# An antibody Fv against a STAS domain protein

An arginine near the end of a helix marks this site, with an aspartate on one side and a leucine on the other. The target is a STAS domain-containing protein from Alphaproteobacteria, and the binder is an antibody Fv. All structures and binding changes described here are computed, and none has been checked by experiment.

Target sequence: MAEAADSRIVALPAIVDLDALDFVRDGLIEAVELGAVRVDASQVERVSTNALFMLVSAAETAKRNSVGFEISGASAPIKAAIDRLGLAHAFSGLMKG

Starting design: VH: EVQLVESGGGLVQPGGSLRLSCAASEFTLSNYVMSWVRQAPGKGLEWVSVIRFDSSTDYADSVKGRFTISRDNSKNTLYLQMNSLRAEDTGVYYCARSDDYGFAYWGQGTLVTVSS VL: DIQMTQSPSSLSASVGDRVTITCQASQDISRFLNWYQQKPGKAPKLLIFDASNLQTGVPSRFSASGSGTDFTFTISSLQPEDIATYYCHQDYGRTWTFGQGTRLEIK

Predicted structure:
Amino acid sequence: MAEAADSRIVALPAIVDLDALDFVRDGLIEAVELGAVRVDASQVERVSTNALFMLVSAAETAKRNSVGFEISGASAPIKAAIDRLGLAHAFSGLMKG
Amino acid sequence: EVQLVESGGGLVQPGGSLRLSCAASEFTLSNYVMSWVRQAPGKGLEWVSVIRFDSSTDYADSVKGRFTISRDNSKNTLYLQMNSLRAEDTGVYYCARSDDYGFAYWGQGTLVTVSS
Amino acid sequence: DIQMTQSPSSLSASVGDRVTITCQASQDISRFLNWYQQKPGKAPKLLIFDASNLQTGVPSRFSASGSGTDFTFTISSLQPEDIATYYCHQDYGRTWTFGQGTRLEIK
Repeated sequence: MAEAADSRIVALPAIVDLDALDFVRDGLIEAVELGAVRVDASQVERVSTNALFMLVSAAETAKRNSVGFEISGASAPIKAAIDRLGLAHAFSGLMKG
Repeated sequence: EVQLVESGGGLVQPGGSLRLSCAASEFTLSNYVMSWVRQAPGKGLEWVSVIRFDSSTDYADSVKGRFTISRDNSKNTLYLQMNSLRAEDTGVYYCARSDDYGFAYWGQGTLVTVSS
Repeated sequence: DIQMTQSPSSLSASVGDRVTITCQASQDISRFLNWYQQKPGKAPKLLIFDASNLQTGVPSRFSASGSGTDFTFTISSLQPEDIATYYCHQDYGRTWTFGQGTRLEIK
């Protein structure tokens, strides 16, 4: 019975741009349907603004469907990109370790 | 095409105030991180200020407490309010847009001269 | 504040030469380093962003590399139209800084 509550891990690549978003987006859609989403951001070296907006949009979709959503292992580069753009509030409560 | 047009520069005495404007066209200004960058005559570039998506702001130490960056989304215009002006504030002031990284779009600049 | 130290301050080279400019950050800035070209009386032009990515429309003779604290900008074969001042710029922290610039001349 615990299997139905297992999170789906979506691993972000080192370079997260629009081309990478198609693969990541498909993974996020599937993960939301399975009941919980965990985004592994530990390998990120660069992230586009549009990729960050997609992550916020995915978290909002998960919330509307009562699905857990968290970002784990966020690297220093992705944290810096979030801060540099003024998106810290939008990611508030999503970031774990 | 994306355009940034600065205005409001001019001659002002030390201790005076000036407000610079940057009119943006072909994009919605609030969807981008916007900055002011200045250049004193014959000198290098100096970043001055930024306003971010959440309206948070930061300033170079040389202007902190004297300058205020803001925007008016209904006019699609960025502002720099400059108070307590000093001779070292003389220069060309550029409005710049960040997409992901760096400043890909710049205005033509507006000249501010602070002199007795 | 993150300080950016550019070397050299000025440089004279011949057409066809390989030109190298360096930029050193006072702390680790990952890949958050950009390069600009500025000609007299003009606004700066972004050449390279995020340490090594060539901006659209920029000739391939321009390249750059580096991460952390040490960054290098290269013109592989100098052309007459490359006379300009070149700047590095960090956009890692909450406040940003430019290097002092490198004036490039053709001898």

Binder residues are marked VH or VL and numbered sequentially along each chain, not by an antibody scheme. Each mutant is made from, and compared with, the best design so far.

## The helix face and the turn at target G86

What does VH S56D + VL S30W + VL Y92I do? The serines graze target G86 and P77, respectively, and the tyrosine rests on target A80.

Result: Predicted binding is about the same, so the starting design stays. VH D56 makes no steady contact, VL W30 covers target A76 and P77, and VL I92 still meets A80. Extra contact need not mean a better interface.

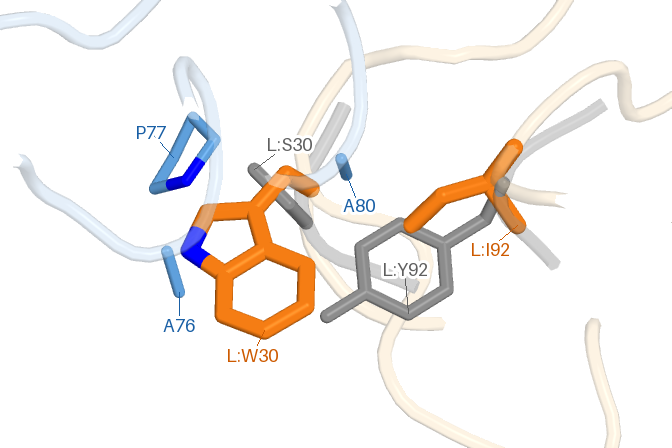
VL S30W + VL Y92I beside target A76, P77 and A80, with old side chains gray, new ones orange and target residues blue. These views use one predicted model apiece and draw its polar contacts as dashes; the text follows the consensus of the predictions, so the two can differ.

What about VH R52Q + VH F53W? The arginine hydrogen-bonds to the backbone of target R84. The phenylalanine lies against target T49, F53, L85 and L87.

Result: The mutant is predicted to bind more weakly and cannot be placed reliably. Lost charge or crowding by the larger ring could be responsible.

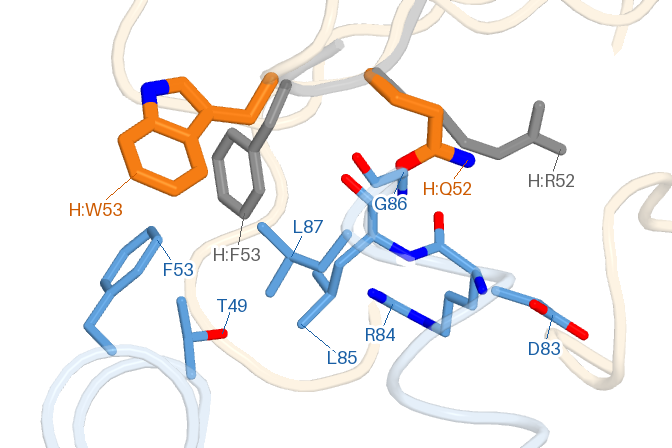
VH R52Q + VH F53W overlaid on the earlier pose, near target F53, R84 and L85.

VH V33, in CDR-H1, touches target L85. How does the longer side chain of VH V33L fare?

Result: It is predicted to improve binding and is carried forward. Leucine reaches both target R84 and L85, probably filling space that valine leaves open. VL R94 also gains contact with target D83.

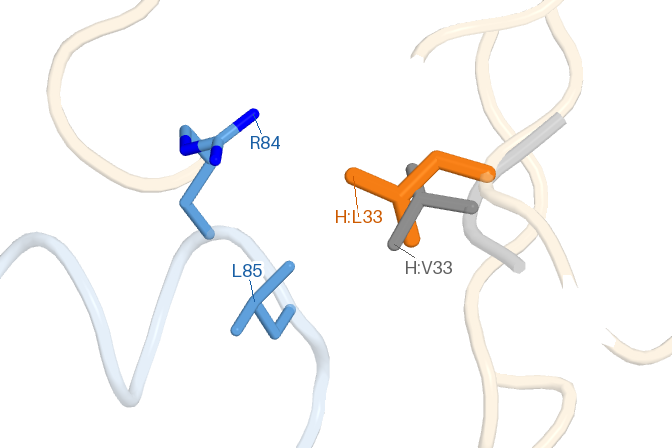
VH V33L beside target R84 and L85.

VH D54, in CDR-H2, sits against target G86. What follows from VH D54Q?

Result: Binding is predicted to be much weaker, and no dependable pose emerges. Glutamine may fit this turn poorly, but there are no contacts to show why.

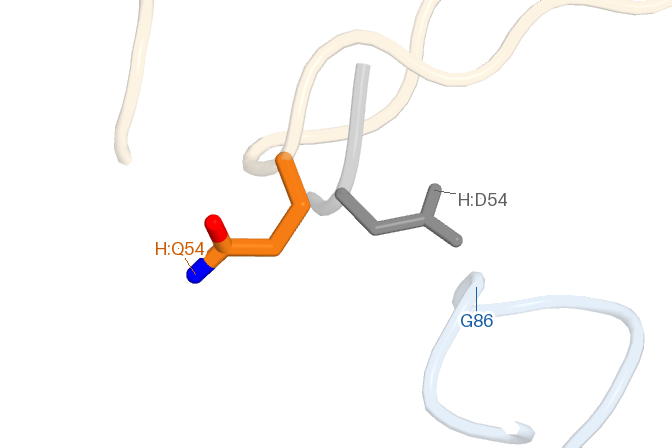
VH D54Q overlaid on the earlier pose, near target G86.

## CDR-L3 and target D83

What does VL Y92Q + VL R94S do? The tyrosine touches target A80, while the arginine lies against target D83 and hydrogen-bonds to its backbone.

Result: The pair is predicted to impair binding. Neither new residue holds a steady contact, and VL F32 loses target A81, suggesting a looser grip on the helix.

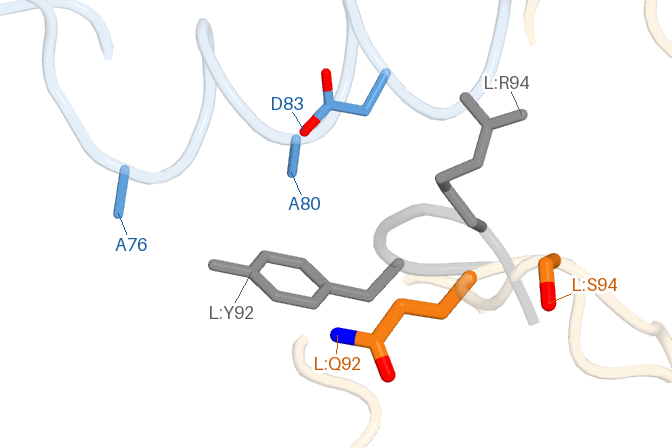
VL Y92Q + VL R94S beside target A76, A80 and D83.

How does VH D99S + VL R94K + VL W96H fare? In that order, the old residues brush target T49, hold D83 and lie against R84.

Result: This mutant is predicted to bind much more weakly, and its placement is uncertain. Losing the broad tryptophan ring beside target R84 is one possible cause.

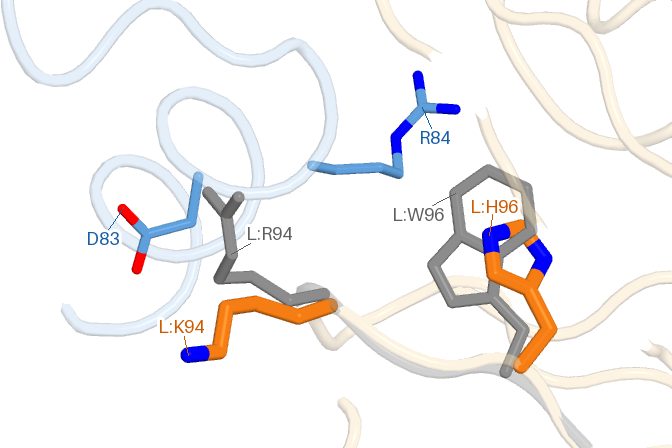
VL R94K + VL W96H overlaid on the earlier pose, near target D83 and R84.

## The helix end and the target R46 loop

What happens with VH R52K + VL R31Y? VH R52 bonds to the backbone of target R84, while VL R31 sits near target R46, another positive charge.

Result: The mutant is predicted to bind much more tightly, and both mutations are kept. VH K52 bonds to the backbone of target D83 and lies along R84, L85 and G86. VL Y31 rests against target R46 and bonds to the V47 backbone. VL D50 gains a salt bridge to target R84, although CDR-H3 loses hydrogen bonds. Relief of charge repulsion plausibly helps, but the two contributions cannot be separated.

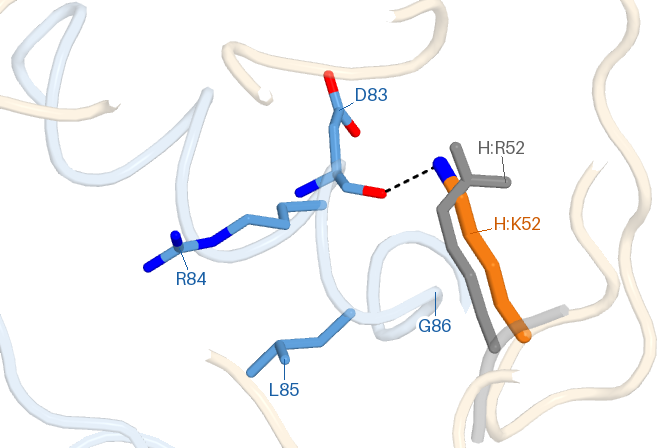
VH R52K beside target D83, R84, L85 and G86.

What about VH D54N + VL Y31L + VL R94K? The aspartate shares a backbone hydrogen bond with target G86, the tyrosine holds target R46 and V47, and the arginine now forms a salt bridge with target D83.

Result: Together they are predicted to impair binding greatly. VH N54 still bonds to target G86, but VL L31 only skims the loop and VL K94 lacks the salt bridge. The lost polar contacts probably add up.

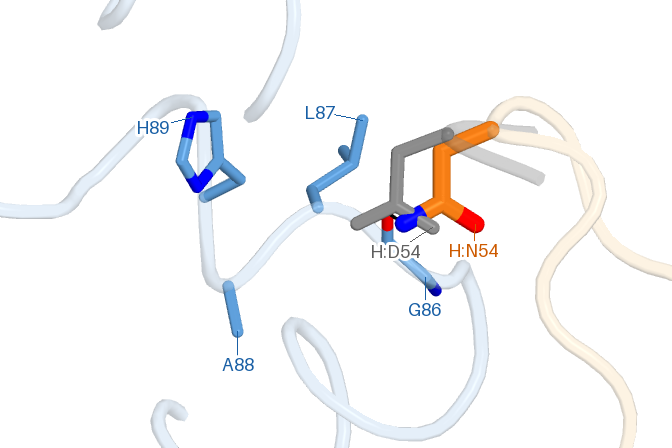
VH D54N beside target G86, L87, A88 and H89.

What does VH K52V + VL G93D do? The lysine bonds to the backbone of target D83, and the glycine lightly touches target A80, D83 and R84.

Result: Much weaker binding is predicted, with no trustworthy pose. Valine cannot supply the lysine's hydrogen bond, and the new aspartate may be crowded or repelled by target D83.

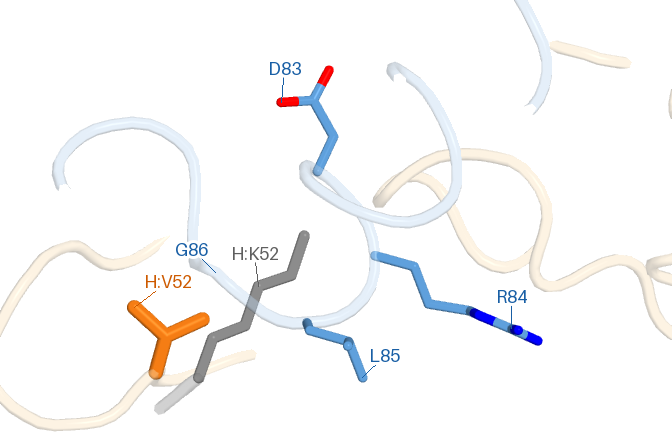
VH K52V overlaid on the earlier pose, near target D83 through G86.

VL R94 pairs with target D83. What does VL R94N do by itself?

Result: It is predicted to impair binding. The shorter, neutral asparagine hardly reaches target D83, suggesting that arginine's length and charge are useful here.

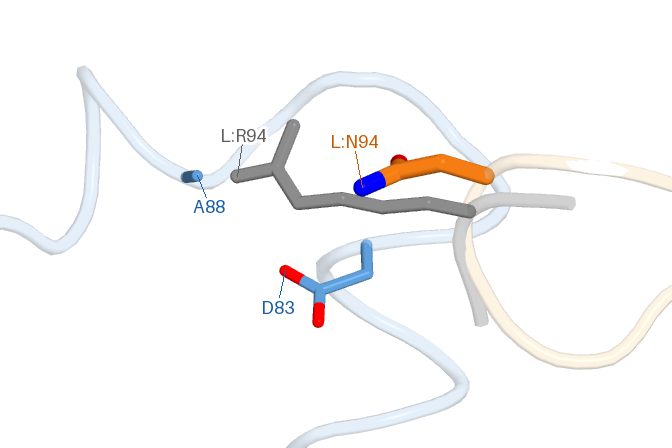
VL R94N beside target D83 and A88.

## Between target R84 and R46

VL F32, in CDR-L1, covers target A80, A81 and R84. How does VL F32L fare?

Result: The mutant is predicted to bind much more weakly. Leucine only grazes target R84, and the salt bridge from VL D50 to that arginine disappears. The flat ring seems to cover the small alanines while supporting neighboring contacts.

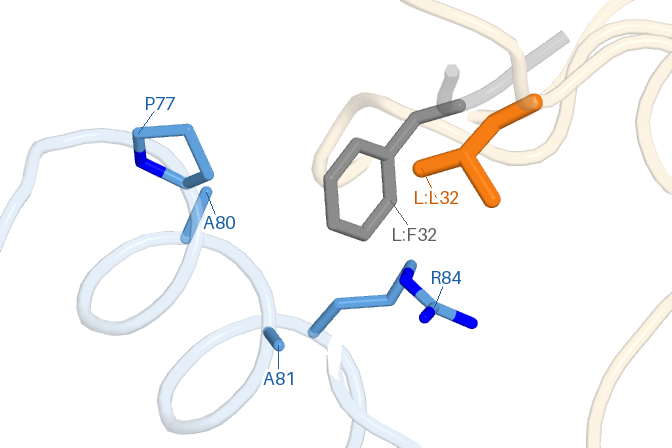
VL F32L beside target P77, A80, A81 and R84.

What about VL S52E + VL D91S? The serine has no steady partner, while the aspartate forms a salt bridge with target R84.

Result: The pair is predicted to impair binding severely. VL E52 gains a salt bridge to target R46, but VL S91 offers R84 only a hydrogen bond, and VL R94 loses target D83. The new charge pair apparently cannot replace those lost on the helix.

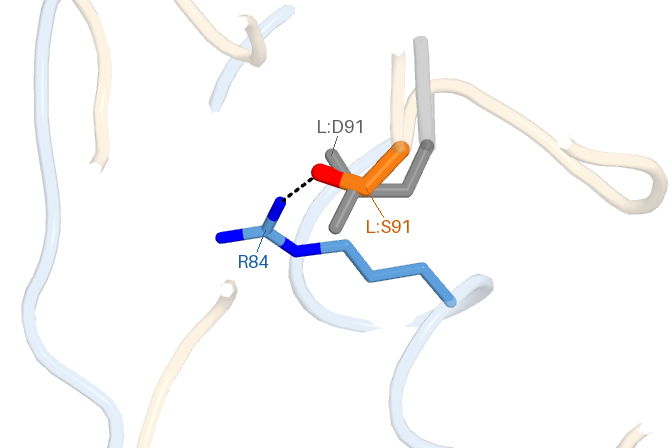
VL D91S beside target R84.

What follows from VH L33Y + VL Y31R? The leucine touches target L85, and the tyrosine holds target R46 and V47.

Result: Binding is predicted to be far weaker, and the pose is unresolved. Arginine may restore the repulsion with target R46, and tyrosine may be too bulky beside target L85.

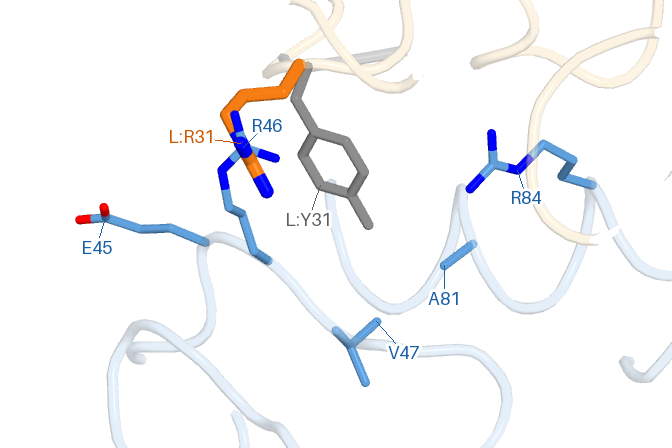
VL Y31R overlaid on the earlier pose, near target E45, R46 and V47.

What does VL Y31M + VL W96D do? It replaces the rings lying against target R46 and R84, respectively.

Result: The mutant is predicted to bind more weakly. The pose shifts, with VL M31 touching target I15 and VL D96 forming a salt bridge with R84. That bridge seemingly fails to offset the lost aromatic packing and hydrogen bonds.

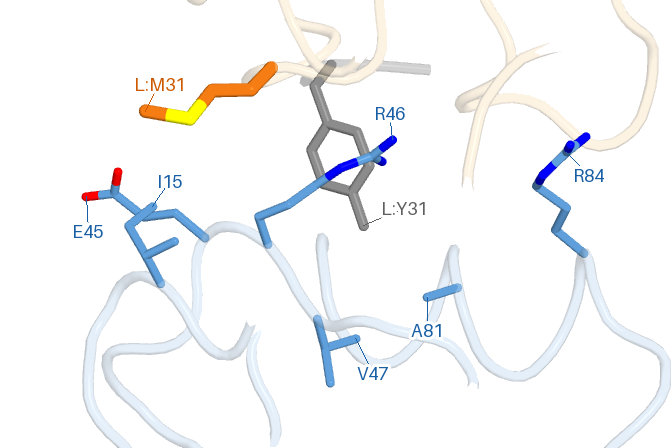
VL Y31M beside target I15, E45, R46 and V47.

How does VL F32I + VL Y92L + VL G93L fare? The phenylalanine covers target A80, A81 and R84, the tyrosine meets A80, and the glycine skims the same helix.

Result: Predicted binding is essentially unchanged, and the mutations are not kept. In a shifted pose, VL I32 meets target R46, VL L92 covers A80 and A81, and VL L93 grazes A80. VH D100 gains a salt bridge to target R46. This rearrangement may compensate for losing the VL F32 ring.

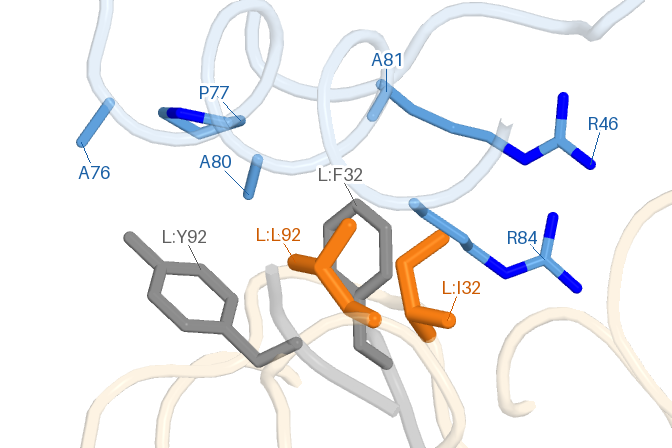
VL F32I + VL Y92L beside target R46, A80, A81 and R84.

## The target L85 patch and CDR-H3

What happens with VH F53L + VH D54L + VL S52D? The phenylalanine touches target F53 and L85, the aspartate bonds through its backbone to target G86, and the serine has no steady contact.

Result: This mutant is predicted to bind more tightly and becomes the best design so far. VH L53 keeps the ring's contacts and the backbone bond to target L85. Both leucines reach target L87, while VL D52 forms a salt bridge with target R46. Nonpolar packing, charge pairing or both may outweigh the lost bond to target G86.

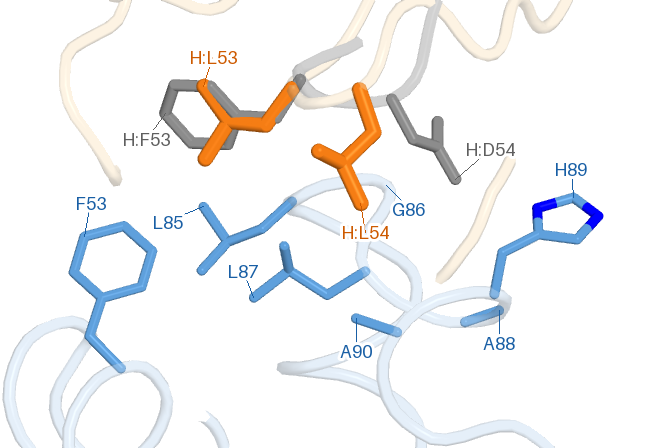
VH F53L + VH D54L beside target F53, L85, G86 and L87.

What about VH K52R + VH Y101W? The lysine bonds to the backbone of target D83, and the tyrosine just brushes target R84.

Result: The pair is predicted to impair binding greatly. VH R52 bonds to the target R84 backbone instead, VH L53 loses its bond to L85, and VH W101 makes only glancing contacts. Lysine may seat CDR-H2 better, though the tryptophan could share the blame.

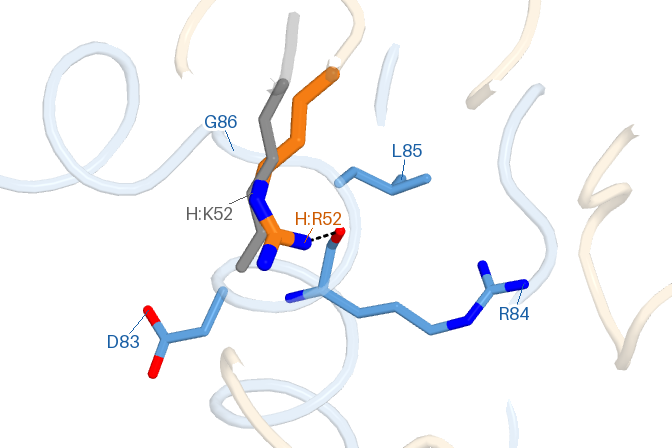
VH K52R beside target D83, R84, L85 and G86.

What does VH D100L + VL Y31I do? The aspartate hydrogen-bonds to target T49 and, through its backbone, to R84. The tyrosine engages target E45, R46 and V47.

Result: The mutant is predicted to bind much more weakly and has no reliable placement. Neither new side chain can hydrogen-bond, which is a likely cost at these polar contacts.

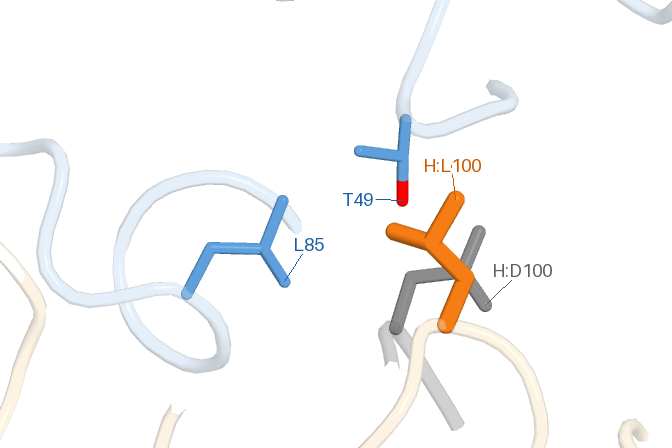
VH D100L overlaid on the earlier pose, near target T49 and L85.

## The whole interface

The best design overall carries VH V33L + VH R52K + VH F53L + VH D54L + VL R31Y + VL S52D. It is predicted to bind much more tightly than the start, and its interface is modelled with confidence.

Final design: VH: EVQLVESGGGLVQPGGSLRLSCAASEFTLSNYLMSWVRQAPGKGLEWVSVIKLLSSTDYADSVKGRFTISRDNSKNTLYLQMNSLRAEDTGVYYCARSDDYGFAYWGQGTLVTVSS VL: DIQMTQSPSSLSASVGDRVTITCQASQDISYFLNWYQQKPGKAPKLLIFDADNLQTGVPSRFSASGSGTDFTFTISSLQPEDIATYYCHQDYGRTWTFGQGTRLEIK

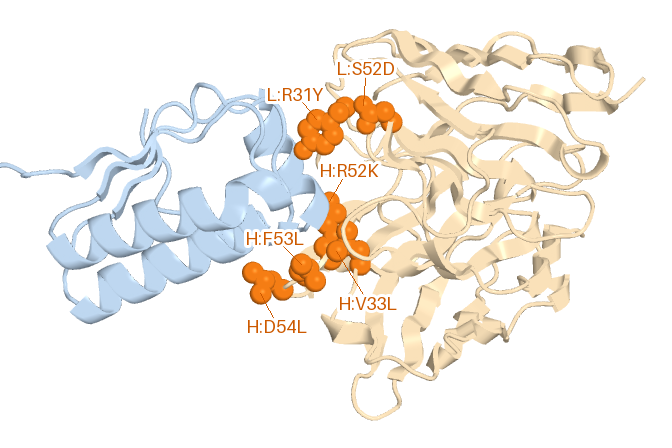
The final complex, with the target pale blue, the binder pale orange and side chains that differ from the start as orange spheres.

The predictions favor surrounding target R84 with acidic side chains at VL 50 and 91 and aromatic rings at VL 32 and 96. Single mutations give the clearest support to VL F32 over the helix, VL R94 beside target D83 and VH L33 against target L85.

Combined mutations suggest lysine at VH 52 for the helix end, leucines at VH 53 and 54 for the nonpolar patch, and aspartate at VH 100 for target T49. At the target R46 loop, they favor tyrosine at VL 31 and aspartate at VL 52.

The predictions argue against positive charge facing target R46, glutamine at VH 54, and giving up the rings or salt bridges around target R84 without compensating contacts.